Q: What chemical problem does this site pose?

A: The target, a trichothecene 3-O-acetyltransferase-like N-terminal domain-containing protein from leotiomyceta, presents a strand whose backbone needs hydrogen-bond partners, flanked by greasy side chains, a loop and a helix. A 79-residue minibinder has to cover that nonpolar surface without stranding polar groups. Every structure and binding outcome here is computed, not measured.

Q: These are the sequences.

Target: MPEHQVYHVHPLGWEDDPEEERFKVTTLDYLSVQAYNNYALFFRLADEDKRNAAEVLKAGLKQTLSQVRHLCGIIKKDAAGGYLFYKKRDSTIQFIMQWLESEKYPLLNEIEQSHFSAVKLGDLNVWSVPLMTYGEKPKANLDNSQVVAAYKANFVRGGLVFIMHHHHYSNDVMGWAGLTHQLAENCYAIVNKTPFPDWDLKNLDRSRVTKPEPLEEAKVDGPPAPERHLE

Starting binder: MFFLFVFIFFFPEKNGVSSIALVVDWKPDDPYVKFEIIINLSDGSVKIYRYKIPAPKDRKEIMDKAFKPFKEYFDKYSR

This is the structural model for those sequences.
């Protein structure tokens, strides 16, 4: 088993939170499969920076959890047949740090060169929080108090593979992009000792996309995909 | 300090797609931000779409501009 540490992290400032909080599920297709979406972020990271990056990421996550409060919750069915996220003051989230630095595991650059292929990544259970992986279907029965999210930081030679598991009811891909941006900004603020930015979806404003350079190209190993979106 | 930023979403066997990745390659001195959308098909083949934009002044604009086109591909292959 590779070296790993399991943390049960509280949001920053959790002691002052309400005893309980309820969040109505707002972005939901109730007919969608009750499963976890598995997102991965890949970072180039020098070996000497890994310990600091781990501490910054953990601290940044705690701040982000204080802003995006439902992530520490569990999923419950309300009396009207809808769904909600339920958070207690002392709720925690599972955060795993794992060290995959032996030659048994790929270099980050090798993953990049493979175009992040499933073959190169291998068994997703290696990278994932237990019972959250795509190949394992934890019972998403809401009577079992399913958690909203869990996280794992996998340090490989030359980088970091950060896995985020979000219950399908918590967000779509654009909502996840917003959460990722907030996490990144909170980490930046920690590193630079600047104030944390507010949690505000306005920063994901649908600004007009800048017209791309005319040298845009498509590389196709099969039928052509849809054209790149332009505004 | 992070210069390569990759999102990957992994799919079930449904739709013939195993994953979709968005690669954002941004360097502080580069006048352009470079993107790749990488679609790994279940048969092992790969589709890669590359584009670039002039580097915006605000990091938040990079995220919005990167994810809007990615969402279009994501929605196409995740249905």
């Amino acid at each position: 088993m590779p070296e790993h540490q399991v943390y049960h992290v509280h949001p920053l400032g959790w002691e002052d939170d309400p005893e309980e909080e309820r969040f109505k599920v707002t972005t939901l297709d109730y007919l969608s499969v009750q499963a976890y979406n598995n997102y991965a972020l890949f970072f180039r990271l020098a070996d000497e920076d890994k310990r600091n990056a781990a501490e910054v990421l953990k601290a940044g996550l705690k701040q982000t959890l204080s802003q995006v409060r439902h992530l520490c919750g569990i999923i419950k069915k309300d009396a009207a047949g809808g769904y909600l996220f339920y958070k207690k003051r002392d709720s925690t989230i599972q955060f795993i740090m794992q060290w995959l630095e032996s030659e048994k595991y790929p270099l980050l650059n090798e993953i990049e060169q493979s175009h992040f292929s499933a073959v190169k990544l291998g068994d997703l259970n290696v990278w994932s929080v237990p019972l959250m992986t795509y190949g394992e279907k934890p019972k998403a029965n809401l009577d079992n108090s399913q958690v909203v999210a869990a996280y794992k930081a996998n340090f490989v030679r030359g980088g970091l593979v950060f896995i985020m598991h979000h219950h399908h009811y918590s967000n779509d891909v654009m909502g996840w992009a917003g959460l990722t941006h907030q996490l990144a900004e909170n980490c930046y603020a920690i590193v630079n000792k600047t104030p944390f930015p507010d949690w505000d979806l306005k920063n994901l404003d649908r600004s007009r996309v800048t017209k791309p350079e005319p040298l845009e190209e498509a590389k196709v190993d099969g039928p052509p995909a849809p054209e790149r979106h332009l505004e | 300090m992070f210069f390569l930023f990759v999102f990957i979403f992994f799919f079930p066997e449904k739709n013939g797609v195993s994953s979709i990745a968005l690669v954002v390659d941004w360097k502080p001195d580069d006048p352009y931000v470079k993107f790749e959308i990488i679609i790994n098909l279940s048969d092992g083949s790969v589709k890669i779409y590359r584009y670039k934009i002039p580097a915006p002044k605000d990091r938040k604009e990079i995220m919005d501009k990167a994810f809007k086109p990615f969402k279009e591909y994501f929605d196409k292959y995740s249905r």

The first mutant of the binder is F7Y/I8A/G16P. In its first strand, F7 rests on target L41, W176 and T180, while I8 pairs with the backbone of target A40 and touches F42 and F116. G16, in a loop, has no lasting contact. What happens?

A: The calculation strongly favors it, and it becomes the working design. Y7 keeps the same partners, A8 keeps the pairing but leaves target F116, and P16 stays free. The pose shifts, so a smaller residue 8 may let the binder settle differently, though no edit is isolated.

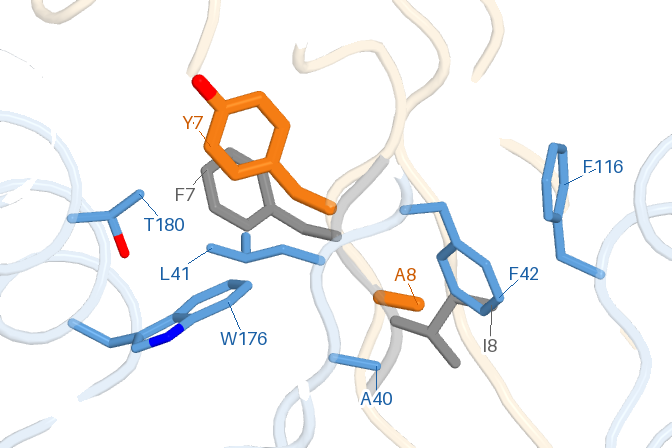
I8A and F7Y near target A40, L41, F42, F116, W176 and T180, with old side chains gray, new ones orange and target residues blue. Dashes in these pictures mark polar contacts in a single prediction; the text follows the consensus of the predictions, so the two can differ.

Q: What about L4M/F5E/F67Q? L4 touches target L41 and F43. F5 pairs with target F42 and nestles among F43, R44, E112 and F116. F67, on the binder's helix, covers target M174 and A177.

A: That is predicted to diminish binding, so it is dropped. The pose moves, M4 only grazes target F43, and Q67 keeps its neighbors. E5 forms a salt bridge with target R44, probably poor compensation for the lost aromatic packing and backbone pairing.

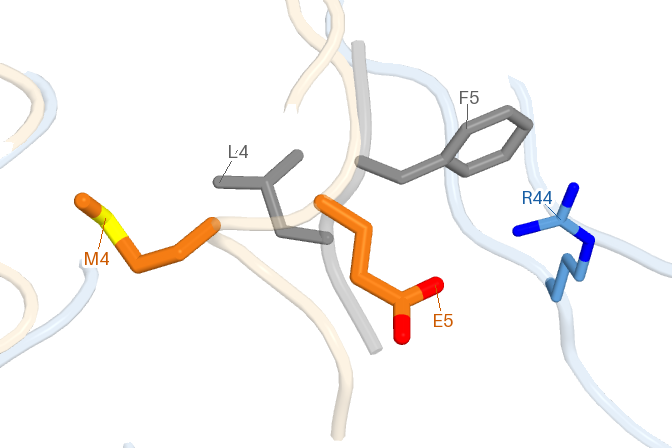
F5E and L4M by target R44, with the old binder overlaid on the new pose.

Q: And N40L/M63N/S78L? In the third strand, N40 hydrogen-bonds to the backbone of target H115 and touches S117. Helical M63 meets target A177 and H181, and S78 is free.

A: It is strongly disfavored by the calculation and discarded. No reliable pose emerges, so the new contacts are unknown. Leucine's side chain cannot make asparagine's hydrogen bond, which is one possible cause.

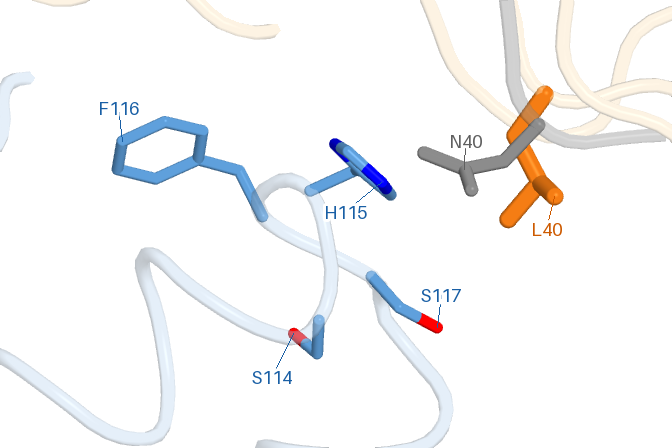
N40L beside target S114, H115, F116 and S117.

Q: L41F/S42R changes the binder's third strand and the following loop, where neither residue holds a target contact. How does it fare?

A: It is predicted to boost binding and becomes the working design. Neither new residue has a steady contact, so any effect is presumably indirect. In a shifted pose, binder F10 reaches target L124, and binder S19 bonds to the backbone of target F116 and A118.

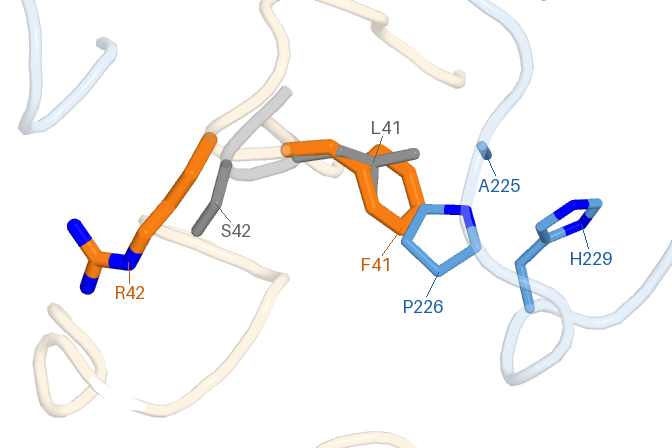
L41F and S42R near target A225, P226 and H229, with the old binder superposed on the new pose.

Q: Consider D64N/K68E/R79K. On the helix, D64 forms a salt bridge with target R206 and touches V209, and K68 lies against target K211. Terminal R79 is free.

A: Predicted binding is about unchanged, and the working design stays. N64 touches target L204 and V209, E68 touches V209, and K79 remains free. The salt bridge seems dispensable.

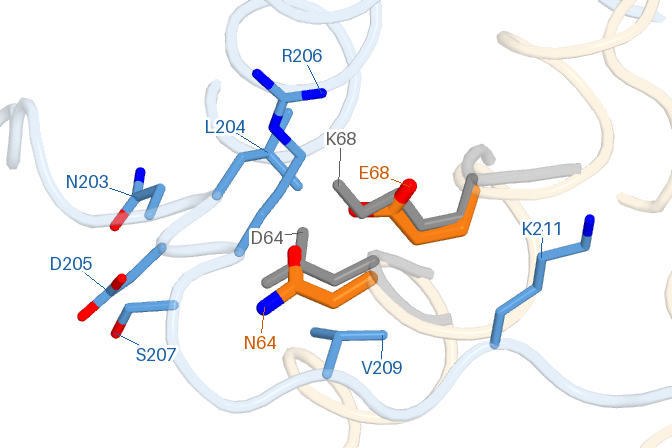
K68E and D64N near target L204, R206, V209 and K211.

Q: K52L/D64G/K68R revisits those helix positions and changes K52, which touches target L215 from the fourth strand. The result?

A: The calculation has no real preference, so nothing is kept. L52 and G64 make no steady contact, and R68 meets target P212. These peripheral contacts probably contribute little.

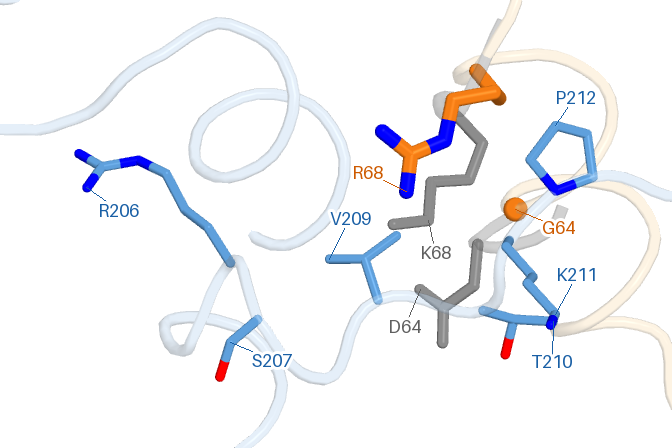
K68R and D64G near target R206, V209, K211 and P212.

Q: What of N40F/K52I, replacing the asparagine bonded to target H115 and the lysine on target L215?

A: It is predicted to diminish binding sharply and is set aside. I52 still touches target L215. F40 lies on target S117 and V119 without the hydrogen bond, and binder S19 loses its bonds to that loop. A ring probably suits this exposed backbone poorly.

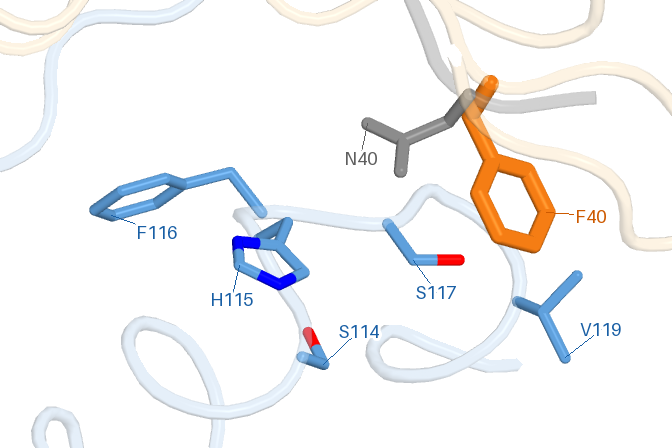
N40F beside target H115, F116, S117 and V119.

Q: Take P16G/V46A/K68I. P16 is free, V46 in the fourth strand touches target H115, and K68 touches target K211.

A: The prediction hardly moves, and the edits are not kept. G16 is free, A46 pairs with the backbone of target V220, and I68 touches target V209 and K211. Proline at 16 appears inessential.

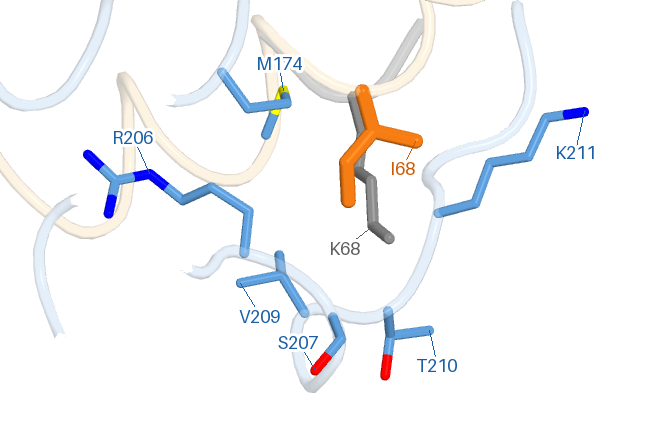
K68I near target V209 and K211.

Q: How about S19Y/K68L/K76P? S19, in the second strand, bonds to the backbone of target F116 and A118. K68 touches target K211, and helical K76 is free.

A: The calculation disfavors it heavily, so it goes. Y19 bonds to the same loop and packs against target S117, A118 and L121, L68 touches target V209 and K211, and P76 is free. But the pose shifts: binder F10 leaves target A118 and L121, and binder N40 trades its H115 bond for one to A118. Tyrosine may crowd the site, and proline may disturb the helix.

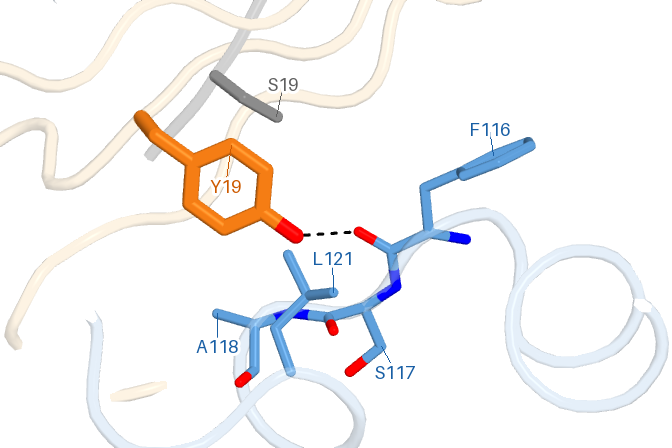
S19Y against target F116, S117, A118 and L121.

Q: And S18T/R79Q? S18, in the second strand, brushes target S117, A118 and V119, while R79 touches nothing.

A: Binding is predicted to diminish, and the working design stands. T18 grazes only target A118, and Q79 is free. Binder F10 loses target L124 and binder S19 loses its bond to A118, so the branched threonine may unsettle its neighbors.

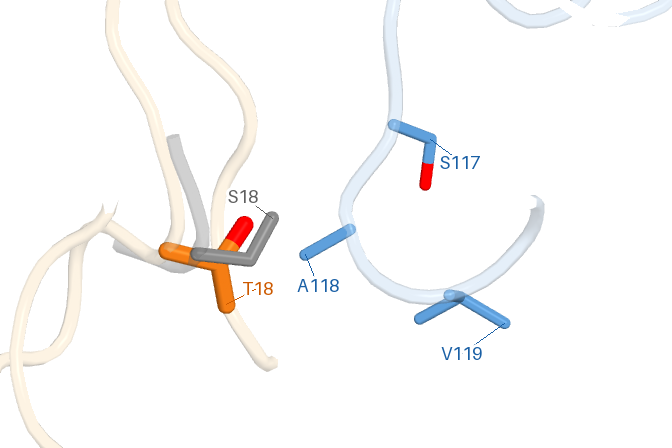
S18T near target S117, A118 and V119.

Q: In F9Q/Y77N, first-strand F9 starts out on target N37 and Y39, and helical Y77 has no target partner. What follows?

A: This one is strongly disfavored by the calculation and is dropped. Q9 bonds to the backbone of target N38, N77 is free, and in the altered pose binder F10 no longer pairs with N38. The ring at 9 may hold this end of the strand in place, although Y77N could contribute.

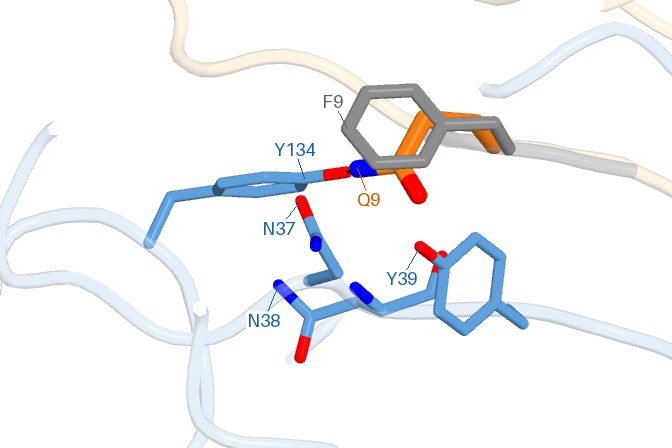
F9Q near target N37, N38, Y39 and Y134.

Q: What about V6A/S19N/V46E? V6 pairs with target F42 and packs against F42 and F116. S19 bonds to target F116 and A118, and V46 touches target H115.

A: The calculation favors it, making it the working design. A6 retains valine's contacts, N19 keeps the bond to target F116, and E46 adds a hydrogen bond to target H115. As the pose shifts, binder F3 pairs with target R44 and binder F2 reaches target V56 and C187. A smaller residue 6 may let the strands pair further, but the credit cannot be divided.

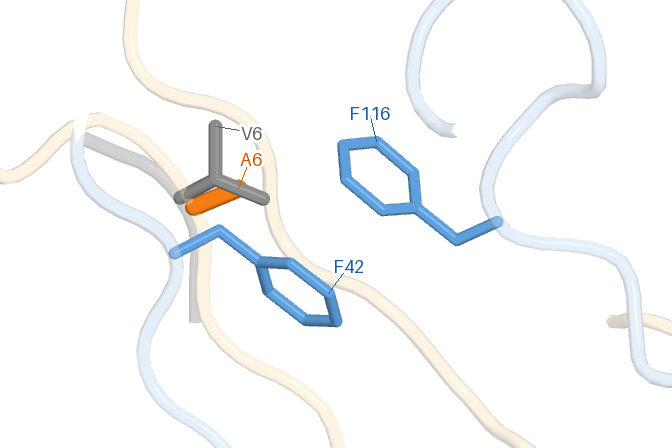
V6A against target F42 and F116.

Q: Then A6V/D64N/K65S? A6 sits on target F42 and F116, while D64 and K65 have no steady contact in this pose.

A: It is predicted to diminish binding and is not adopted. V6 has alanine's partners, and N64 and S65 bond to the backbone of target N203 and T210, respectively. Yet binder A8 loses target F42 and binder A21 loses F116, suggesting that valine props the surfaces apart.

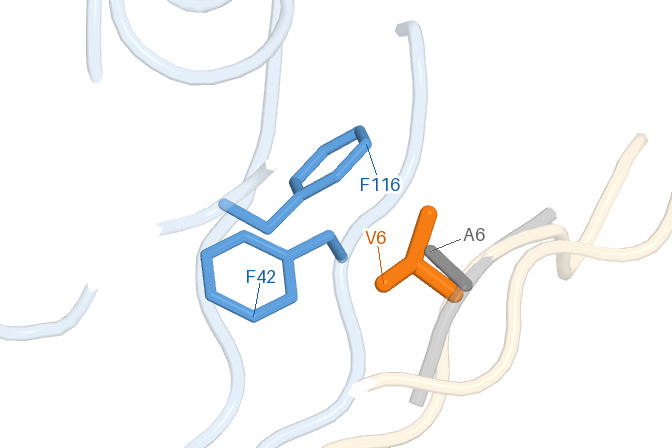
A6V against target F42 and F116.

Q: R50V/D64W changes fourth-strand R50 and helical D64, both currently without target contacts. Any effect?

A: The calculation rates it about level, so the working design remains. V50 is free, while W64 spreads over target M174, G178, K202 and N203. Extra contact at this edge apparently buys little.

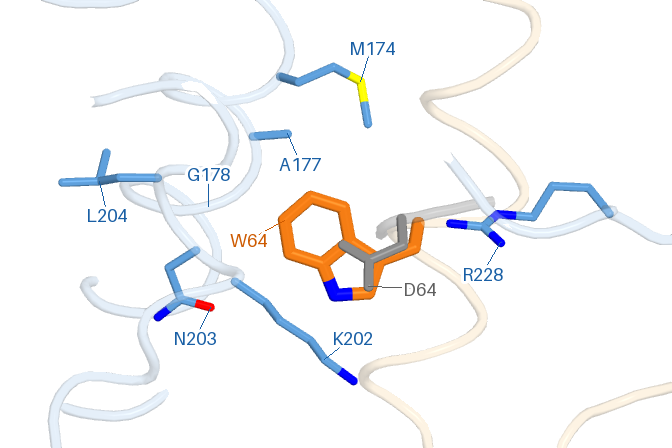
D64W near target M174, G178, K202 and N203.

Q: Now F2V/A21I/N40S. Near the binder's N-terminus, F2 packs among target F43, L45, A53, V56 and C187. Second-strand A21 touches target F116, and N40 bonds to the backbone of target H115 and F116.

A: The calculation disfavors it, and it is dropped. V2 reaches only target F43 and L45, I21 stays on F116, and S40 merely skims the loop. Serine may be too short for asparagine's bonds, though either other edit could matter.

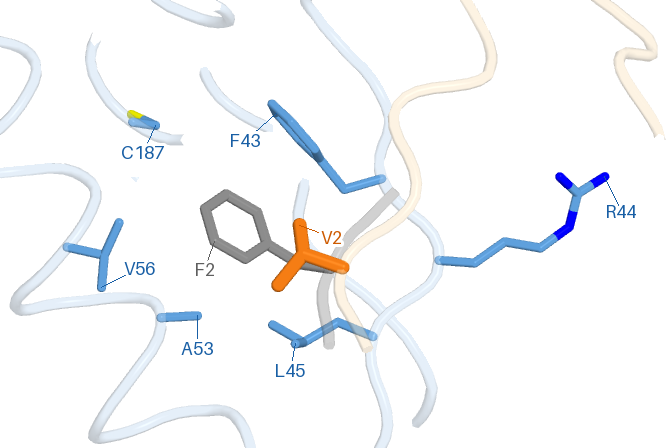
F2V near target F43, L45, A53, V56 and C187.

Q: And F2K/D64N/P69K, changing that same packed phenylalanine and two helix residues without target contacts?

A: Predicted binding stays much the same, and nothing is carried forward. The pose shifts, K2 and K69 are free, and N64 grazes target M174. F2 thus seems expendable, which turns suspicion in the previous mutant toward N40S or A21I.

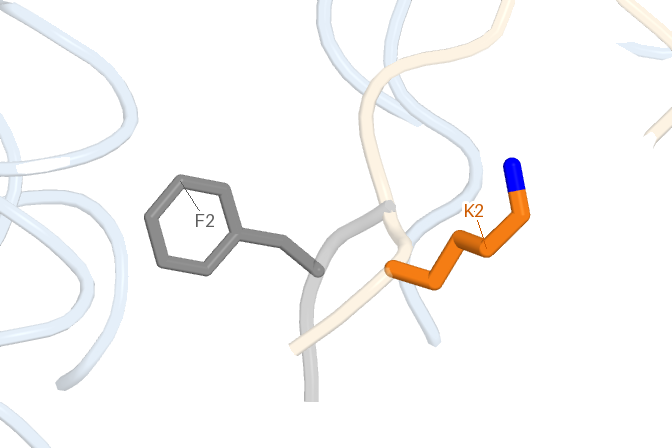
F2K, with the old binder overlaid on the new pose and no target residue near enough to draw.

Q: What about K52R/M63L/Y77L? Only M63 currently touches the target, at H181.

A: It is neither favored nor disfavored, and is left aside. L63 keeps that contact, while R52 and L77 are free. Leucine seems an adequate nonpolar substitute at 63.

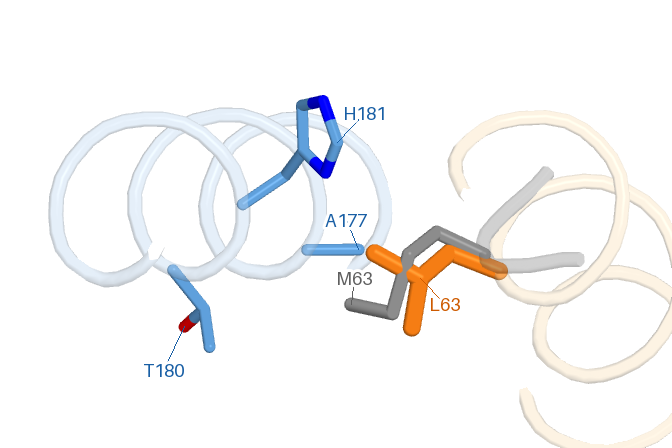
M63L near target A177, T180 and H181.

Q: And S18A/K65S? S18 brushes target A118, and K65 is free.

A: No clear change in binding is predicted, so the working design holds. A18 still brushes target A118, and S65 bonds to the backbone of target T210. With K65S and D64N each tolerated in other mutants, A6V looks the likeliest liability in A6V/D64N/K65S.

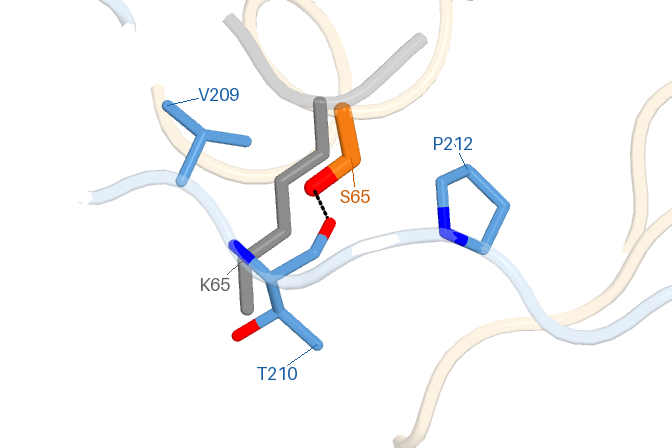
K65S near target V209, T210 and P212.

Q: Which design comes out best overall?

A: The one carrying V6A/F7Y/I8A/G16P/S19N/L41F/S42R/V46E. The calculation strongly favors it over the start and models its interface confidently.

Final binder: MFFLFAYAFFFPEKNPVSNIALVVDWKPDDPYVKFEIIINFRDGSEKIYRYKIPAPKDRKEIMDKAFKPFKEYFDKYSR

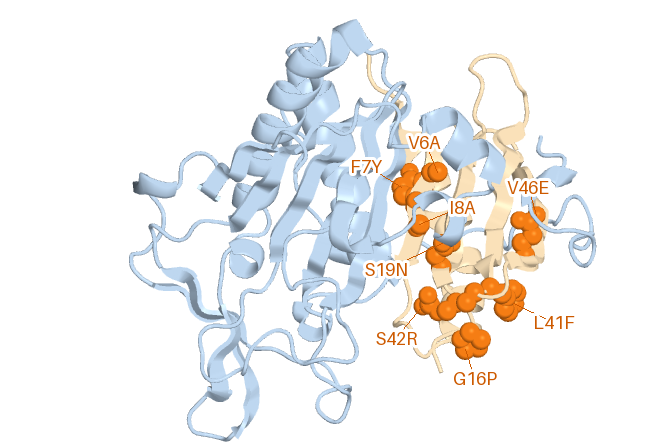
The final complex, with the target pale blue, the binder pale orange and side chains that differ from the start as orange spheres.

Q: So what does this target want from a binder?

A: The predictions favor a strand paired with target N38, A40, F42 and R44 through binder residues 10, 8, 6 and 3. They favor aromatics at 5, 7, 9 and 10, with alanines at 6 and 8 against target F42. Along the target's H115 loop, they favor compact polar groups: asparagine at 40, serine or asparagine at 19, and perhaps glutamate at 46. On the binder's helix, a nonpolar residue at 63 and phenylalanines at 67, 70 and 74 cover the target helix from V173 to H181, though 70 and 74 are untested.

Mutants with polar replacements at 5 or 9, bulky rings at 19 or 40, or other substitutes for N40 are disfavored, while added contacts at 64, 65 and 68 bring no predicted gain. Because the edits come in groups, each preference for a single position remains an inference.